Biochemist: The target is a DUF342 domain-containing protein from Nitrospinota: MSGLKSAWEISLEKSDKMVPGAKKRKKLTRKQKETIAEIRKECQAAIADKDVTLQHKLAHLEDRIPPEQLEIESEKLRQEFAEEKERLEKEMESRIEAVRESSQ

The starting antibody Fv, numbered sequentially along each chain, is: VH: QVQLQQSGPELVRPGVSVKISCKGSGYTITNSFMHWVKQSHAESLEWIGVIYPRRGYINYNQKFKDKATMTVDISSSTAYLELARLTSEDSAIYYCARLSSGKYLESYWGQGTLVTVSS VL: DIVMTQTPKFLLVSAGDKVTITCKASQSVNNYLTWYQQKPGQSPKLLIYYASNRAAGVPDRFTGSGYGTDFTFTISTVQAEDLAVYFCQQLWGKTRTFGGGTKVEIK

Structure prediction before any mutation:
């Protein structure tokens, strides 16, 4: 009988599913949930692409930059990445909010 | 050799402002990221922000945006941190630093400036 | 901002003991995590970058691991000179944030 969920864990799962009087602002259609999931995936993919690009630039930095400047250039690249990531995340949140507010 | 020399300790009353200096030598301050870090006690480090003078770039930790002002005087190779409307919560050691972001690991820290706000 | 929850806050150990410190991030920071050592009366010193890479000159007894939200820092055989406060820091976001620190004392 090892590996079975405890009675407490089962109760918590049932309680979550059976929340009475579904809250109006939290109720999303299946299509809205799917659209939000796709928007999140697009943002995650864009950020992953920027991370790969950053790592590539960092790996080749020594080929182009004198040793005494490597610290400065690497931090500049990281700051640019952090700024772009924030922009992408803000765009994603705006798109998600628009989906949540849309009428069917 | 890179050195960061900070101004001496400050003992101030609540409500006034203080301006901490950090003089850099051995490098070009205009093409360098300067970070500021607050240490309230041995186990409390907080990043205040970063300034990069060449591009006019400034990025503040949101917690400090209304408390701290970072500037650089290029002609004297000196960075400044101004702390406004001081309270006892602002009593801390303040460091200027060039922080490594990873592989390229020359980090340089000032010696710290103790700010004590007493009523 | 990304919150770094560091545990434990305090360790009292004997020379030769293994020290394990953890940091949990409030959201994924991938491997954008550093570990700092601050000895009494000194400025912090970088030990580990990108979660698992030792900085130049850092002894092999210091190791880091993790990805995403859960990170571990280990001193395999602690020495008297390792008395310090240890901090994690994430640099995934625009705001760098530190963990709450772990004070390591040697009996």
């Amino acid at each position: 009988m090892s590996g079975l969920k405890s009675a407490w864990e089962i109760s918590l799962e049932k309680s979550d599913k059976m929340v009475p009087g579904a809250k109006k602002r939290k109720k999303l259609t299946r299509k809205q949930k799917e659209t939000i999931a796709e928007i999140r995936k697009e943002c995650q993919a864009a950020i992953a692409d920027k991370d790969v690009t950053l790592q590539h630039k960092l790996a080749h930095l020594e080929d182009r930059i004198p040793p005494e400047q490597l610290e400065i250039e690497s931090e500049k690249l990281r700051q640019e990445f952090a700024e772009e990531k924030e922009r992408l995340e803000k765009e994603m949140e705006s798109r998600i909010e628009a989906v949540r507010e849309s009428s069917q | 050799q890179v050195q960061l020399q900070q101004s001496g300790p400050e003992l101030v009353r609540p409500g006034v402002s203080v301006k901490i200096s950090c003089k850099g030598s051995g490098y070009t301050i205009t093409n360098s990221f300067m970070h500021w870090v607050k240490q309230s006690h041995a186990e409390s480090l907080e990043w205040i922000g970063v300034i990069y003078p060449r591009r006019g770039y400034i990025n503040y930790n949101q917690k400090f945006k209304d408390k701290a002002t970072m500037t650089v005087d290029i002609s004297s190779s000196t960075a400044y941190l101004e702390l406004a409307r001081l309270t006892s919560e602002d009593s801390a050691i303040y460091y200027c630093a060039r922080l490594s972001s990873g592989k390229y690991l020359e980090s340089y820290w000032g010696q710290g400036t103790l700010v004590t706000v007493s009523s | 901002d990304i919150v770094m929850t560091q545990t434990p806050k305090f360790l009292l150990v004997s020379a030769g003991d293994k020290v394990t410190i953890t940091c949990k991030a409030s959201q994924s920071v991938n491997n954008y995590l550093t570990w700092y050592q601050q000895k009494p009366g000194q400025s912090p010193k970088l030990l580990i970058y990108y979660a698992s890479n030792r900085a130049a000159g850092v002894p092999d007894r210091f190791t880091g691991s993790g990805y995403g939200t859960d990170f571990t820092f280990t001193i395999s055989t602690v020495q008297a000179e390792d008395l310090a406060v240890y901090f994690c820091q994430q640099l995934w976001g625009k705001t760098r944030t530190f963990g709450g620190g772990t004070k390591v004392e040697i009996k």

Structural biologist: All the structures and binding outcomes here are computer predictions, not measurements.

Biochemist: What does tyrosine in place of VH Ser100 do?

Structural biologist: This CDR-H3 serine has no steady target contact. The variant ranks far worse, with no reliable pose. A bulky ring may crowd the loop.

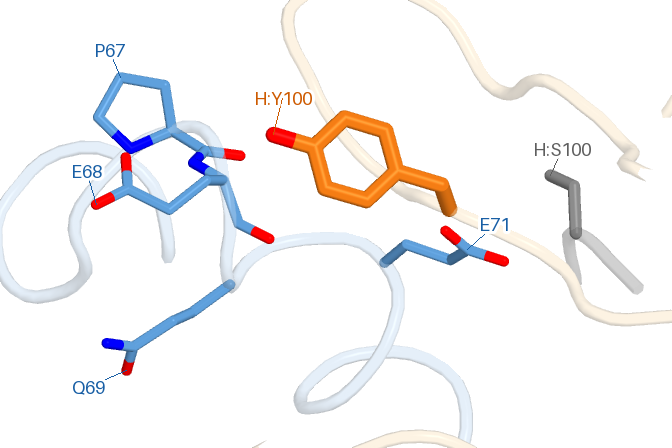
VH Tyr100 near target Glu68 and Glu71, overlaid on the earlier pose, with the old side chain gray, the new orange and target residues blue. Dashes in these pictures mark polar contacts in a single prediction; the text follows the consensus of the predictions, so the two can differ.

Biochemist: And serine in place of VL Tyr32, with tryptophan in place of VL Tyr50?

Structural biologist: Tyr32, in CDR-L1, hydrogen-bonds to target Asp51 and Gln55 and lies against Asp51, Leu54 and Phe81. Tyr50, in CDR-L2, contacts target Leu58. The pair is predicted to weaken binding greatly, and placement becomes uncertain. Serine probably lacks the reach, though either substitution could be responsible.

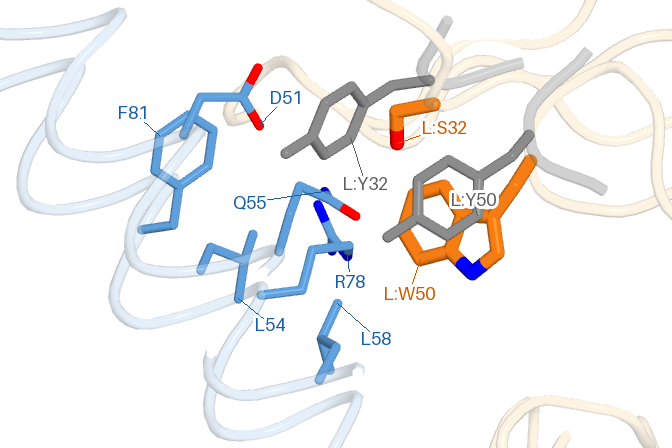
VL Ser32 and Trp50 near target Asp51, Gln55 and Leu58.

Biochemist: Proline in place of VL Gly93?

Structural biologist: This CDR-L3 glycine only grazes target Arg78, Ala82 and Lys85. The variant ranks much worse and has no dependable pose. The loop may need a backbone shape that proline forbids.

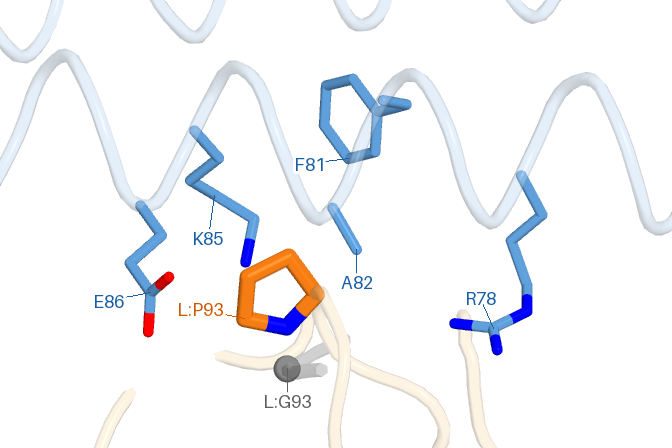
VL Pro93 near target Arg78, Ala82 and Lys85.

Biochemist: What about aspartate in place of VH Ser100, plus tryptophan in place of VL Tyr32?

Structural biologist: The serine has no lasting contact, while the tyrosine bonds to target Asp51 and Gln55. Predicted binding is far weaker, with no clear docking. Tryptophan lacks the hydroxyl, and aspartate adds charge near an acidic stretch of the target; either might matter.

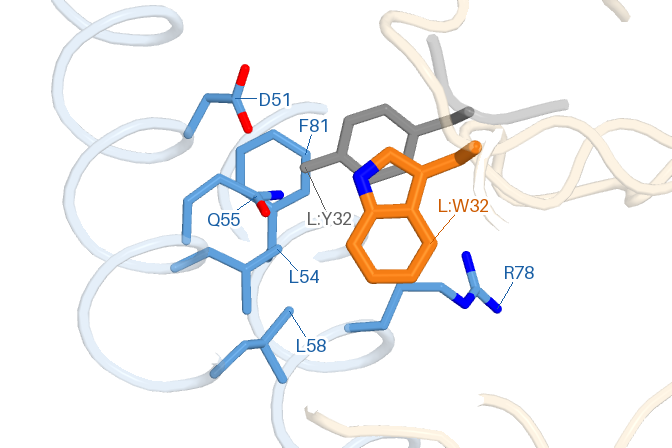
VL Trp32 near target Asp51, Gln55 and Phe81.

Biochemist: Histidine in place of VL Tyr32, alone?

Structural biologist: Tyrosine offers both hydrogen bonds and packing there. Histidine is predicted to impair binding severely, leaving the pose unresolved. Its shorter ring probably cannot do both jobs.

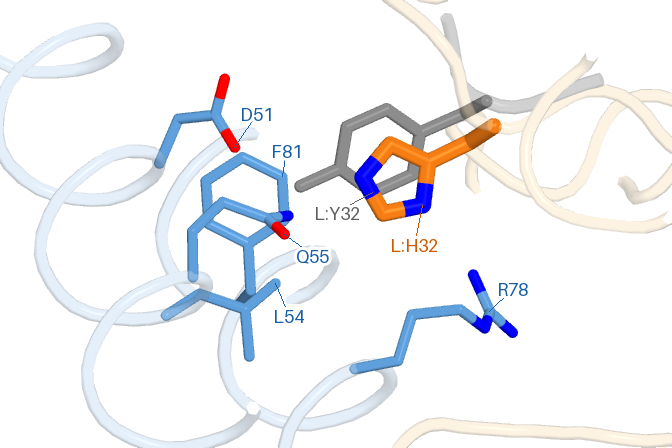
VL His32 near target Asp51, Leu54 and Gln55.

Biochemist: Threonine in place of VL Asn30, with arginine in place of VL Lys94?

Structural biologist: Asn30 hydrogen-bonds to target Asp51, and Lys94 forms salt bridges with target Glu83 and Glu86. The variant ranks far worse and cannot be placed reliably. Charge is preserved, so shape or reach may matter at either site.

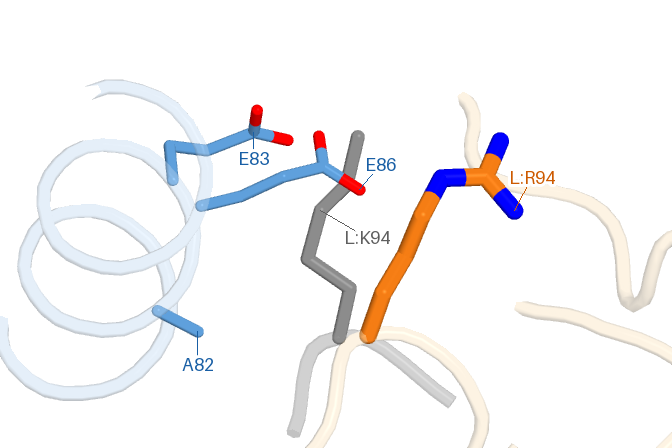
VL Arg94 near target Glu83 and Glu86.

Biochemist: Phenylalanine in place of VH Tyr108?

Structural biologist: This CDR-H3 tyrosine makes no consistent target contact. Removing its hydroxyl is predicted to weaken binding sharply, with no trustworthy pose. The contacts don't explain why.

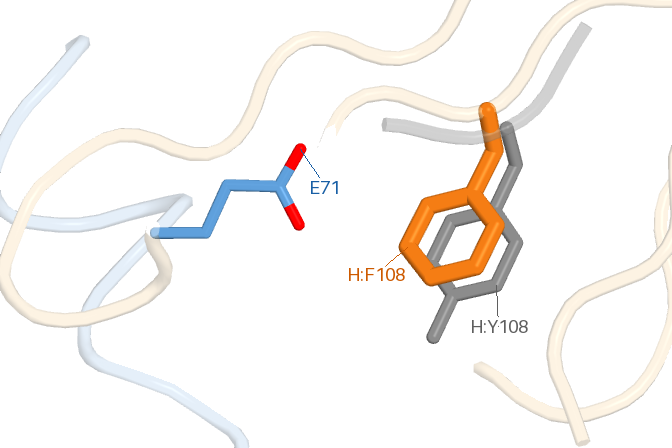
VH Phe108 near target Glu71.

Biochemist: How about aspartate in place of VH Tyr104 and methionine in place of VL Tyr50?

Structural biologist: Tyr104 hydrogen-bonds to the backbone of target Leu58 and nestles against Leu61, Glu62, Leu70 and Ser74. Tyr50 also touches Leu58. The pair ranks much worse, without a settled pose. Aspartate seems ill suited to leucines and a glutamate, but its effect isn't isolated.

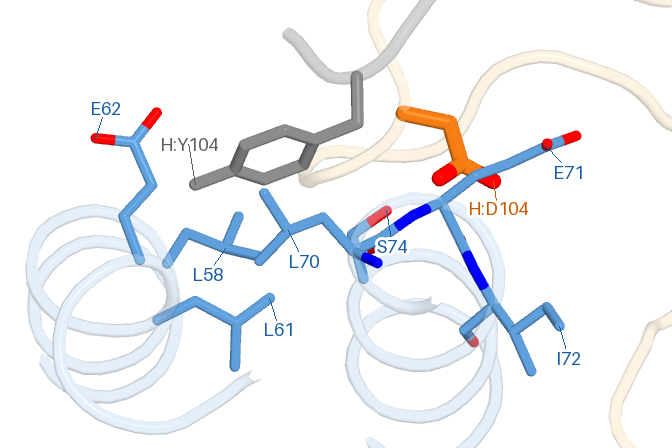
VH Asp104 near target Leu58, Leu61, Glu62 and Leu70.

Biochemist: Arginine in place of VL Tyr32?

Structural biologist: That tyrosine spans polar and hydrophobic target residues, from Asp51 to Phe81. The variant is predicted to bind far more weakly, and its position is uncertain. A possible salt bridge to Asp51 apparently cannot replace the phenol ring.

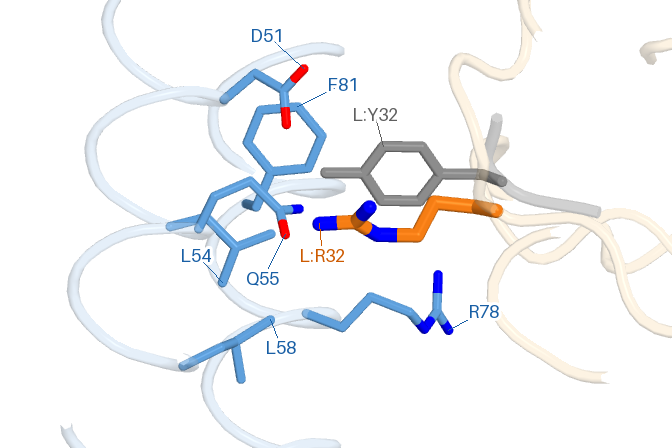
VL Arg32 near target Asp51, Gln55 and Phe81.

Biochemist: Proline in place of VL Leu91?

Structural biologist: Leu91 rests against target Arg78 and hydrogen-bonds to it through its own backbone. Proline ranks far worse, and no convincing pose emerges. It may distort CDR-L3. The starting design remains the current lead.

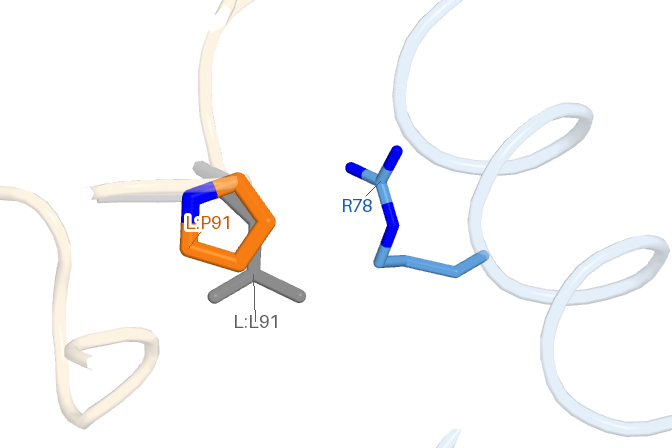
VL Pro91 near target Arg78.

Biochemist: Methionine in place of VH Val50, with aspartate in place of VH Tyr52?

Structural biologist: Both lie in CDR-H2, where Val50 just brushes target Gln79 and Tyr52 has no steady contact. The pair is predicted to improve binding and becomes the current lead. Met50 packs against Gln79, Asp52 grazes target Ile72, and the pose shifts. VH Arg55 gains a salt bridge to target Glu73 and VL Tyr50 a hydrogen bond to Arg78, while VH Tyr104 loses its Leu58 bond and Leu61 contact. Longer reach and a removed ring may both help the fit.

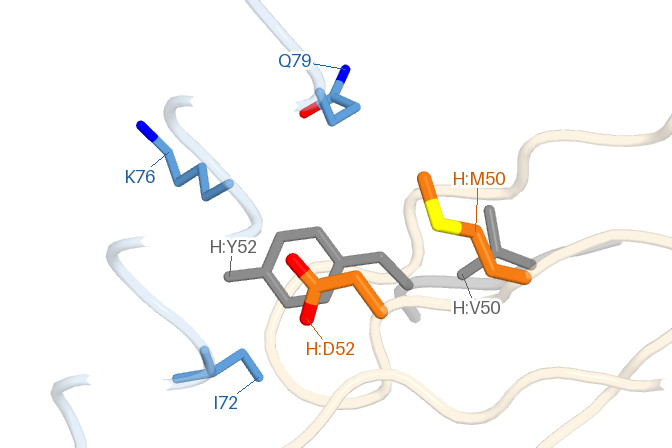
VH Met50 and Asp52 near target Ile72, Lys76 and Gln79.

Biochemist: Methionine in place of VH Arg55, and aspartate in place of VL Gly93?

Structural biologist: Arg55 pairs with target Glu73, though it also lies against the like-charged Lys76. Gly93 skims target Ala82 and Lys85. The variant ranks far below the current lead, with no credible pose. Losing the salt bridge or crowding the glycine's site could each explain it.

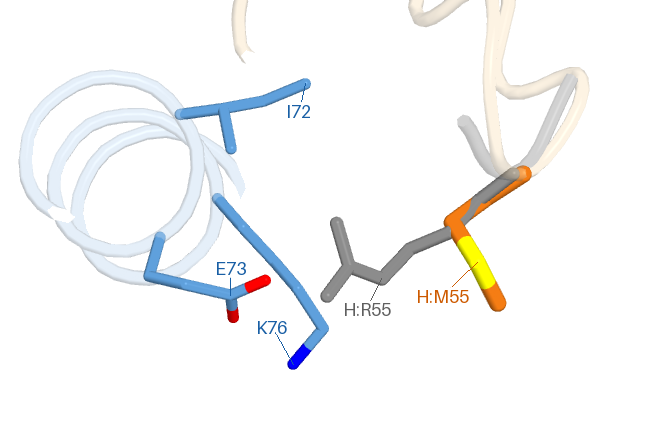
VH Met55 near target Glu73 and Lys76.

Biochemist: Serine in place of VH Leu105?

Structural biologist: This CDR-H3 leucine leans on target Glu71. The variant is predicted to bind more tightly and becomes the current lead. Serine keeps that contact and adds a hydrogen bond to target Glu75. VH Tyr104 recovers its Leu58 and Leu61 contacts, although VH Lys103 loses a salt bridge to Glu62. A small hydroxyl probably suits this acidic patch better than a hydrophobic side chain.

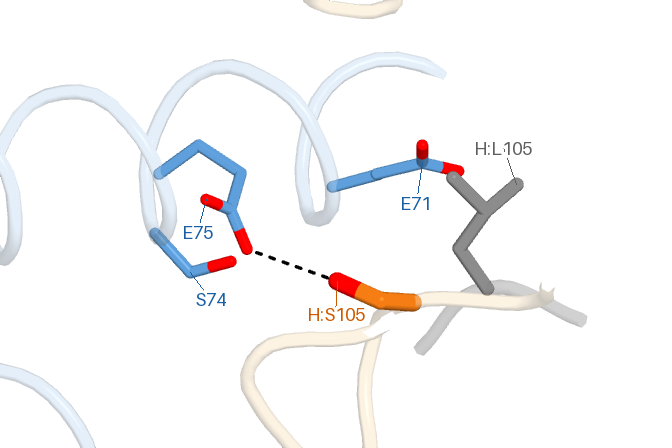
VH Ser105 near target Glu71, Ser74 and Glu75.

Biochemist: Threonine in place of VH Ser101, with glutamate in place of VL Arg96?

Structural biologist: Ser101 hydrogen-bonds to target Glu75 and Arg78, and Arg96 forms a salt bridge with Glu75. The pair is predicted to impair binding greatly. The antibody docks differently, with Thr101 bonding to the target backbone at Asp63 and Arg64, and Glu96 to His60 and Arg64. Repulsion from Glu75 is a plausible cause, though threonine may contribute.

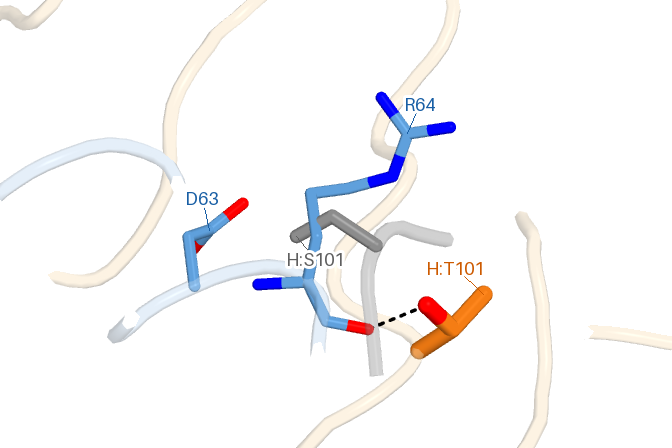
VH Thr101 near target Asp63 and Arg64, with the old binder overlaid on the new pose.

Biochemist: Tyrosine in place of VH Phe33, with leucine in place of VH Ser101?

Structural biologist: Phe33, in CDR-H1, sits against target Ile72, Glu75 and Lys76, while Ser101 bonds to Glu75 and Arg78. This variant ranks worse. Tyr33 keeps the same contacts, but Leu101 only packs against Arg78, and VH Tyr104 again loses Leu58 and Leu61. The missing hydrogen bonds are the likelier cause, though neither substitution appears alone.

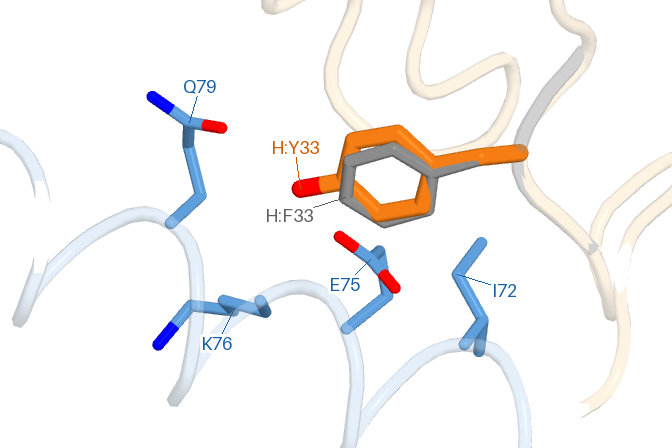
VH Tyr33 near target Ile72, Glu75 and Lys76.

Biochemist: Glutamine in place of VH Tyr57?

Structural biologist: This CDR-H2 tyrosine packs against and hydrogen-bonds to target Gln79 and Glu83. Predicted binding is essentially unchanged, so the current lead stays. Glutamine keeps the Glu83 bond and VH Asn59 picks up Gln79, perhaps compensating for the ring.

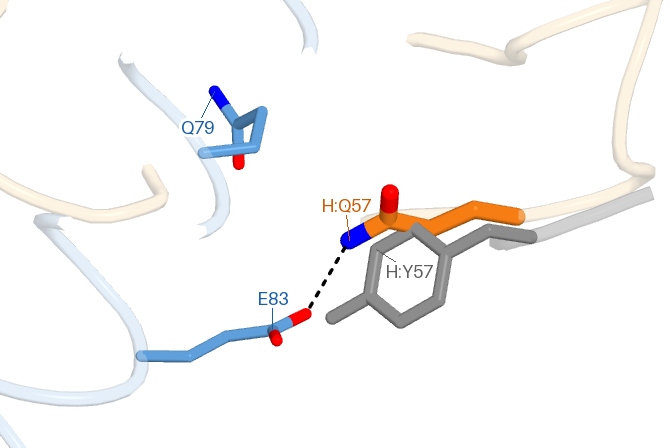
VH Gln57 near target Gln79 and Glu83.

Biochemist: Which design is best overall?

Structural biologist: The one carrying VH Met50, Asp52 and Ser105. It ranks far better than the start, with a moderately confident predicted interface: VH: QVQLQQSGPELVRPGVSVKISCKGSGYTITNSFMHWVKQSHAESLEWIGMIDPRRGYINYNQKFKDKATMTVDISSSTAYLELARLTSEDSAIYYCARLSSGKYSESYWGQGTLVTVSS VL: DIVMTQTPKFLLVSAGDKVTITCKASQSVNNYLTWYQQKPGQSPKLLIYYASNRAAGVPDRFTGSGYGTDFTFTISTVQAEDLAVYFCQQLWGKTRTFGGGTKVEIK

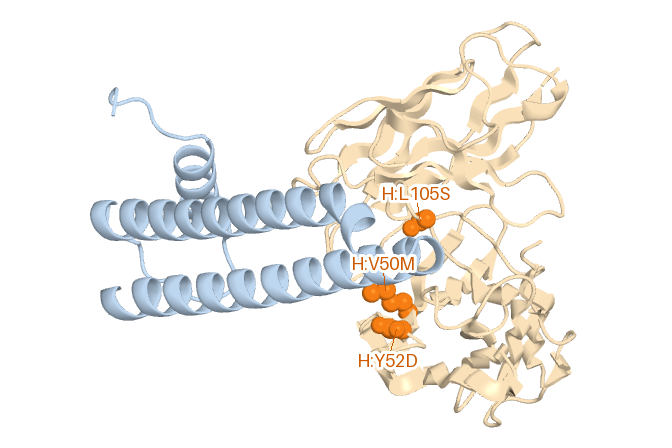
The final complex, target pale blue and binder pale orange, with the substituted side chains as orange spheres.

Biochemist: So what does this target want from a binder?

Structural biologist: Its helical surface is rich in acids, and the predictions favor positive partners for them: VH Arg98 for Glu71, VH Arg55 for Glu73, VL Arg96 for Glu75, and VL Lys94 for Glu83 and Glu86. They also favor small hydroxyls near target Glu75, at VH 105 and probably 101.

Aromatic rings supply much of the packing: VH Phe33 on target Ile72, VH Tyr104 among Leu61 and Leu70, and VL Trp92 on Ile47 and Phe81. VL 32 prefers tyrosine, which bonds to target Asp51 and Gln55. VH Met50 and Asp52 are favored as a pair, and VH 57 accepts tyrosine or glutamine.

The predictions argue against proline at VL 91 or 93, bulk at VH 100, removing the VH Tyr108 hydroxyl and, less certainly, placing acids opposite the target's glutamates.